A tryptophan in a loop was the most distinctive residue of the site on the target, a DUF4440 domain-containing protein from Actinomycetes. The site also included strands and a helix, mixing nonpolar side chains with several acidic ones. The binder was a nanobody that met this surface with all three complementarity-determining regions (CDRs).

Target sequence: MDDTSEHAEFHDLLDRWAAAIVANDADAIASFAEPDWVIVGPEGGPSRLSDFLAVVRSGELTHSEMTFEILDVRRFGDIALVLAHGTNKGEWQGEPFSADEWVSEAFVRRADGWRCVQSALTPNYAAATPPTAR

Starting nanobody: QVQLQESGGGLVQAGGSLRLSCVASGRTIEHMIMVWFRQAPGKERKFVAAIFFDRTTYAESVKGRFTISRDNAKNTVHLQMNSLKPEDTAVYYCHSRTFLVYLEYWGKGTQVTVSS

Residues were numbered sequentially along each chain, without an antibody numbering scheme. All structures were predicted, and each outcome came from comparing computed interface scores, with nothing measured. Each design carried one substitution in the nanobody and was compared with the parent, the best design up to that point.

## Design 1: E104F

The CDR3 residue E104, which had no consistent contact with the target, was replaced by phenylalanine. The design ranked about level with the parent and was not kept. The ring only grazed target A133 and R134, while binder Y102 gained a contact with target P131 and binder F52 lost one with target D51. Brushing the target's C-terminal end apparently added little.

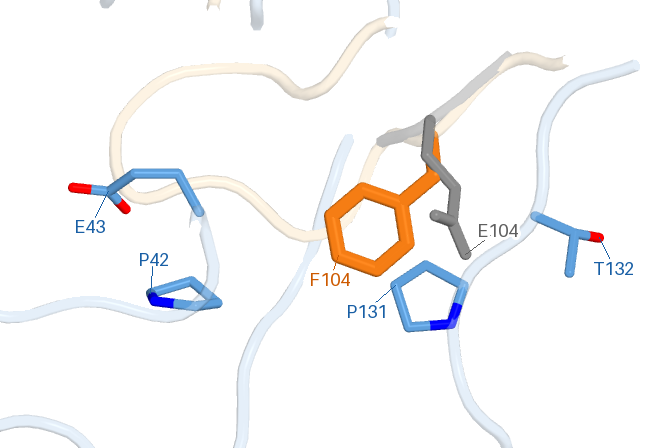
E104F is shown with target P42, E43, P131 and T132, with the old side chain in gray, the new one in orange and target residues in blue. Dashes in these pictures mark polar contacts in a single prediction; only those that persist from model to model count as bonds in the text.

## Design 2: H31Y

In CDR1, H31 lay against target V55 and E60 and formed a hydrogen bond with the latter. Its substitution by tyrosine was computed to be unfavorable, and histidine stayed. Y31 kept both neighbors and reached target S58, but the hydrogen bond disappeared. The longer side chain probably could not place its donor where the carboxylate could accept it.

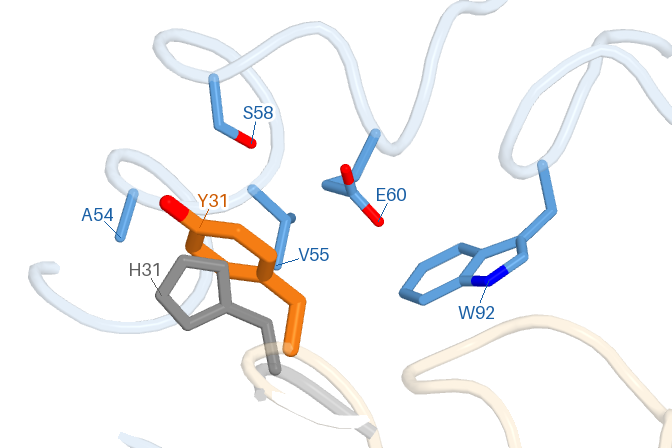
H31Y is shown with target A54, V55, S58, E60 and W92.

## Design 3: F53R

Arginine replaced F53 of CDR2, whose ring rested on D51 and A54 in the target helix. The result was inferior by the score and was set aside. R53 formed a salt bridge with target D51 but no longer touched A54. An ion pair competing with water may have been worth less than the ring's packing along the helix.

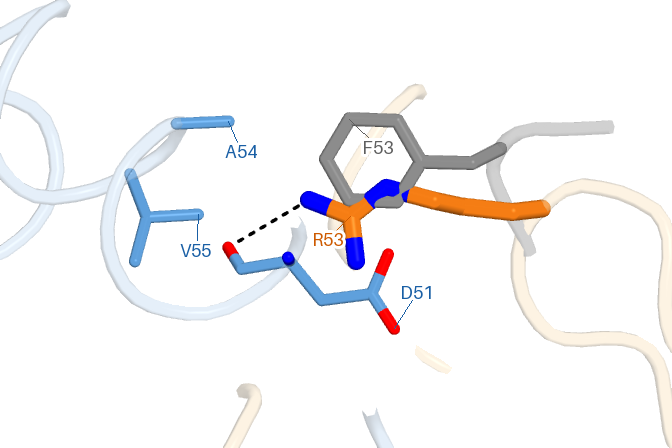
F53R is shown with target D51, A54 and V55.

## Design 4: T98V

T98 in CDR3, which sat against target W92, was changed to valine. This design ranked higher and became the parent. V98 touched the same tryptophan and gained no other partner. Valine has nearly the shape of threonine, with a methyl in place of the hydroxyl, so the likely benefit was a more nonpolar surface against the indole ring.

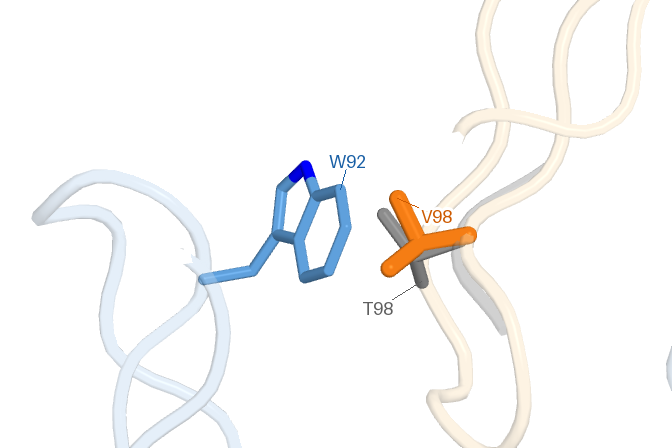
T98V is shown with target W92.

## Design 5: F99I

The next CDR3 residue, F99, contacted target I39, S47, D51, F52 and V55. Substituting isoleucine was computed to be favorable, and I99 was carried forward with V98. It lost target I39 but retained the other partners. A smaller, branched hydrophobe may have fitted more comfortably between strand and helix, despite its shorter reach.

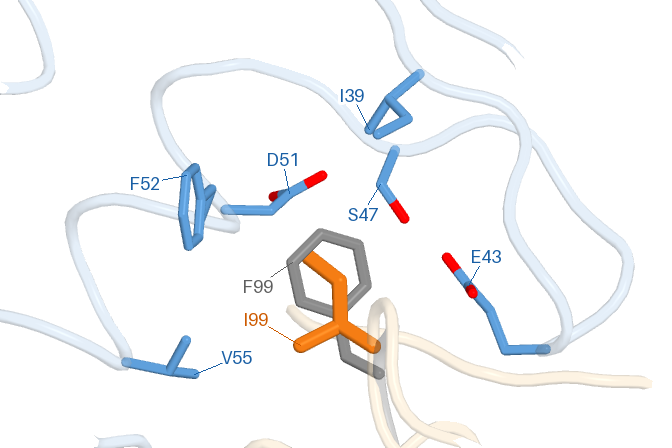
F99I is shown with target I39, S47, D51, F52 and V55.

## Design 6: T28S

Serine replaced T28 of CDR1, which used its backbone to form a hydrogen bond with target Q93. The score was essentially unchanged, and the parent was retained. The bond persisted, and binder R27 added one to the backbone of Q93. A main-chain interaction presumably had little need of threonine's methyl group.

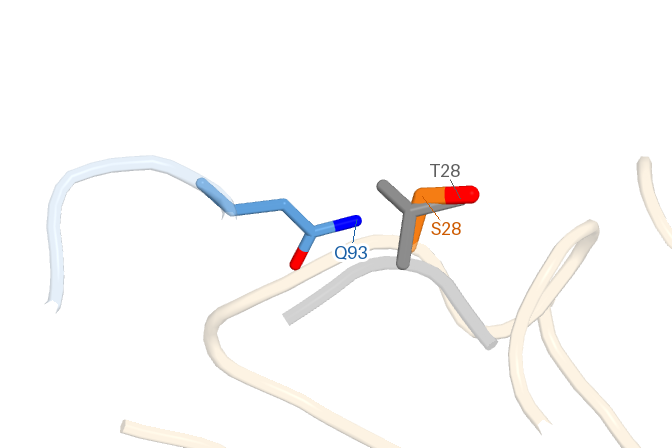
T28S is shown with target Q93.

## Design 7: M32I

M32, a CDR1 residue in contact with target W92, was exchanged for isoleucine. The design ranked lower and was dropped. I32 still met the tryptophan, so the contacts alone did not explain the decline. Flexible methionine may have followed the ring's surface better than a side chain branched close to the backbone.

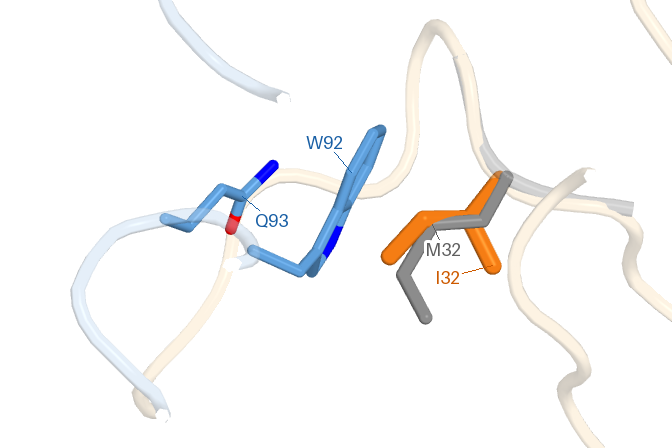
M32I is shown with target W92 and Q93.

## Design 8: V98H

Histidine was introduced at binder V98, beside target W92. It was computed to be strongly unfavorable, and valine remained. H98 still touched W92, but the surrounding contacts shifted. Binder I99 and F52 both left target D51, and binder I33 left target E43, while I99 gained a backbone hydrogen bond to E43. A larger, polar ring probably disturbed the seating of the neighboring loops.

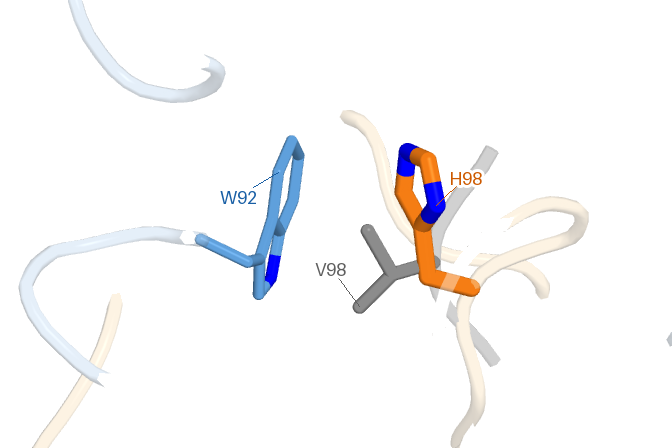
V98H is shown with target W92.

## Design 9: V98Y

The same valine, whose only target partner was W92, was next replaced by tyrosine. This design was inferior by the score and was not kept. Y98 extended to target V55 and L61 as well as W92, but binder F52 and F53 lost their respective contacts with target D51 and A54. As with histidine, bulk here seemed to displace other parts of the interface, although the added packing may have softened the penalty.

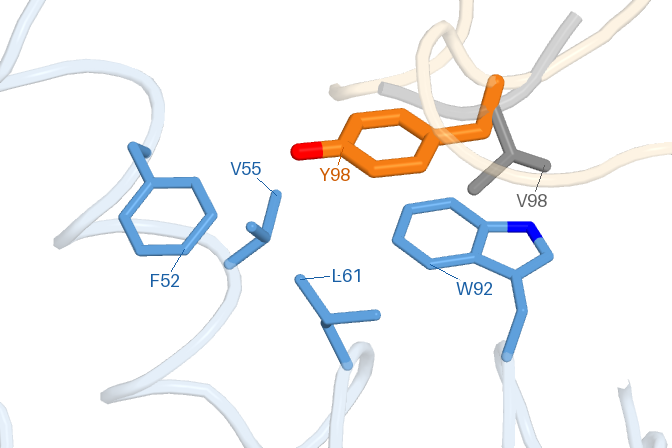
V98Y is shown with target F52, V55, L61 and W92.

## Design 10: H31Y

H31Y was also made in the parent carrying T98V/F99I, where H31 still touched target V55 and formed its hydrogen bond with E60. The design ranked lower, leaving histidine in place. Y31 spread across target A54, V55, S58 and E60 without that bond. Binder T28 acquired its own hydrogen bond to E60, but neither this nor the wider packing appeared to compensate.

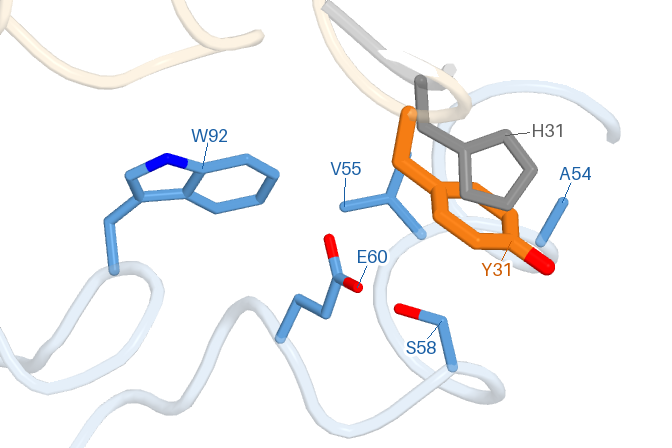
H31Y is shown with target A54, V55, S58, E60 and W92.

## Design 11: I99P

Proline replaced binder I99, which lay against target S47, D51, F52 and V55. The substitution was computed to be unfavorable and was discarded. P99 made only glancing contact with target E43 and S47, and none with the helix. Although isoleucine had outranked the larger phenylalanine, proline was probably too short to fill the space and may also have constrained CDR3.

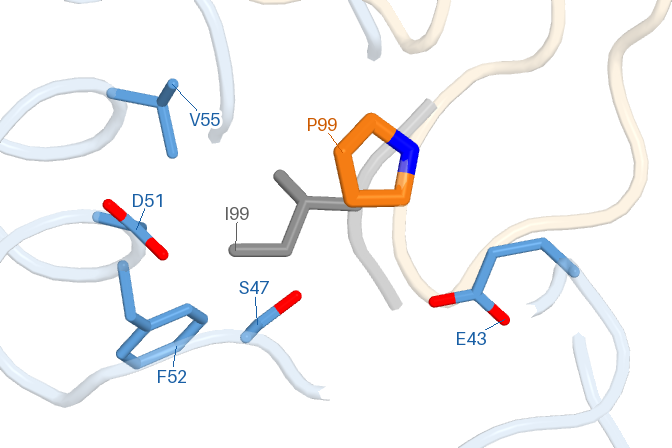
I99P is shown with target E43, S47, D51, F52 and V55.

## Design 12: V101T

V101 of CDR3, which rested on target F97, was changed to threonine. Superior by the score, this design became the parent. T101 kept the F97 contact, while binder R27 gained a hydrogen bond to the backbone of target Q93 and binder L103 reached target W92. The new hydroxyl had no evident partner on the target, so the cause remained uncertain, though a small adjustment of the loops was plausible.

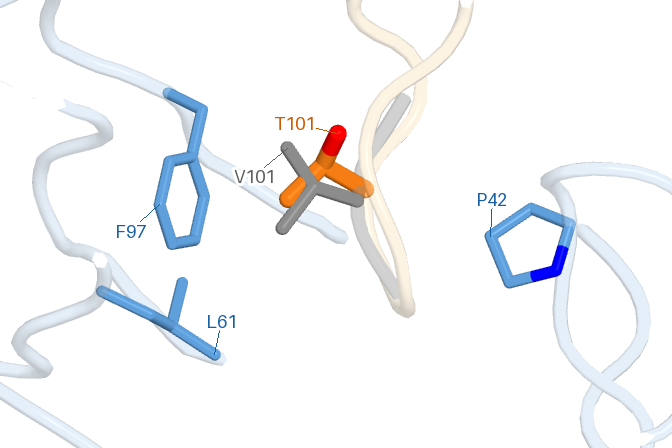
V101T is shown with target P42, L61 and F97.

## Design 13: L100S

In CDR3, L100 nestled against target I39 and F52, and its backbone formed a hydrogen bond with target E43. With serine in its place, the design ranked far lower and was rejected. The prediction gave no reliable placement, so new contacts could not be assigned. This suggested that leucine was a hydrophobic anchor that a small polar side chain could not replace.

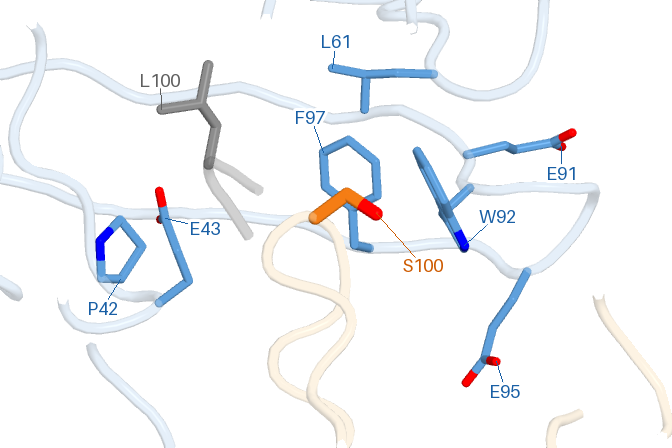
L100S is shown superimposed on the parent's pose, with target P42, E43, L61, W92 and F97.

## Design 14: L100Y

Tyrosine was then substituted for the same leucine, next to target I39 and F52. It was computed to be unfavorable, and leucine stayed. Y100 formed hydrogen bonds with target S47 and the backbone of target F52, and reached L61, but lost I39 and the backbone bond to E43. Binder I99 also left target S47. Taken with serine, this pointed to a space suited to a medium-sized aliphatic group.

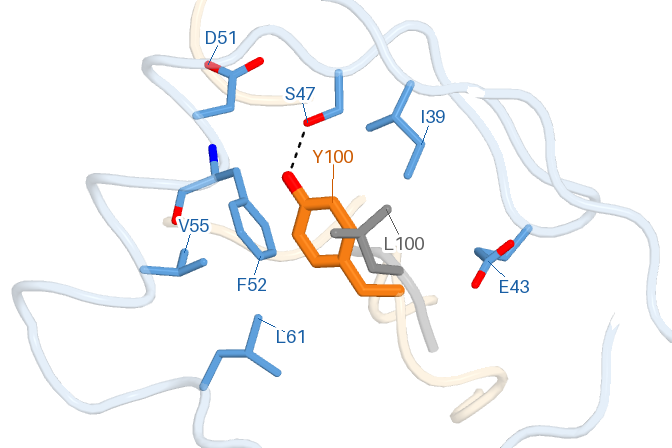
L100Y is shown with target I39, E43, S47, F52 and L61.

## Design 15: R55W

R55 of CDR2 formed a salt bridge with target D51 while lying against the similarly charged target R48. Replacing it with tryptophan gave a lower-ranking design, which was not carried forward. W55 still touched R48 and made a hydrogen bond to D51. The salt bridge had probably contributed more than the nearby positive charge had cost.

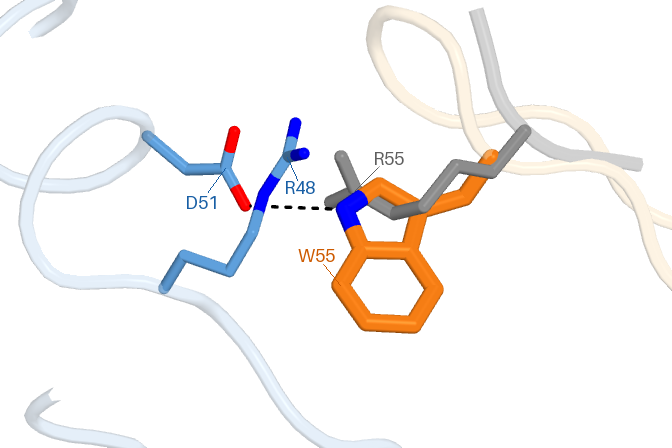
R55W is shown with target R48 and D51.

## Design 16: Y102H

Histidine replaced Y102 of CDR3, which contacted target P42, A99, E101 and P123 and formed a hydrogen bond with E101. The two designs were comparable by the score, so the parent stood. H102 exchanged those interactions for a hydrogen bond to the backbone of target S98, and binder T101 gained a main-chain bond with target E43. These bonds may have offset the lost packing.

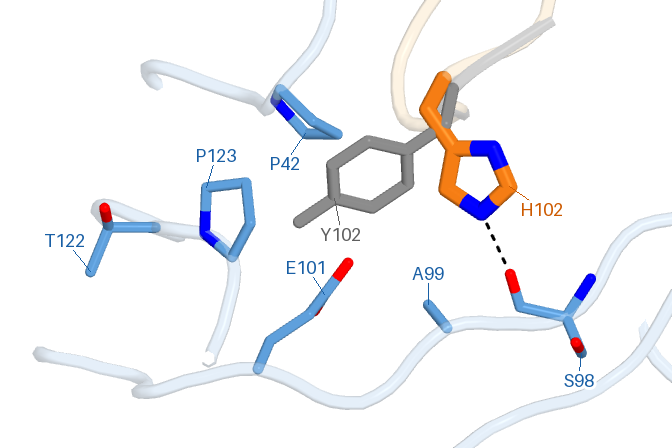
Y102H is shown with target P42, S98, A99, E101 and P123.

## The resulting interface

The best design overall was design 12, T98V/F99I/V101T. It ranked far higher than the starting nanobody, and its interface was predicted with confidence.

Final nanobody: QVQLQESGGGLVQAGGSLRLSCVASGRTIEHMIMVWFRQAPGKERKFVAAIFFDRTTYAESVKGRFTISRDNAKNTVHLQMNSLKPEDTAVYYCHSRVILTYLEYWGKGTQVTVSS

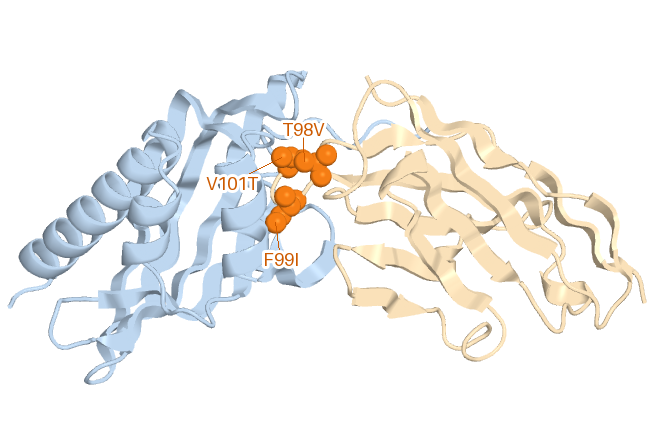
The whole final complex is shown with the target in pale blue, the binder in pale orange and the side chains of T98V/F99I/V101T as orange spheres.

The predictions favored a CDR3 with closely fitted aliphatic side chains: a small valine at 98 against target W92, isoleucine at 99 against the helix, and leucine at 100 against target I39 and F52. Threonine was preferred to valine at binder position 101, beside target F97. Around this core, they favored a flexible M32 on target W92, a hydrogen-bonding H31 at target E60, an aromatic F53 along the helix, and a positive R55 paired with target D51. Binder positions 28, 102 and 104 each tolerated the one alternative tried.

The predictions argued against rings at binder position 98, proline at 99, serine or tyrosine at 100, and isoleucine at 32. They also disfavored trading the hydrogen bond at 31, the ring at 53 or the salt bridge at 55 for other interactions. On this target, side chains that fitted the existing arrangement were generally computed to do better than larger ones that reached more neighbors.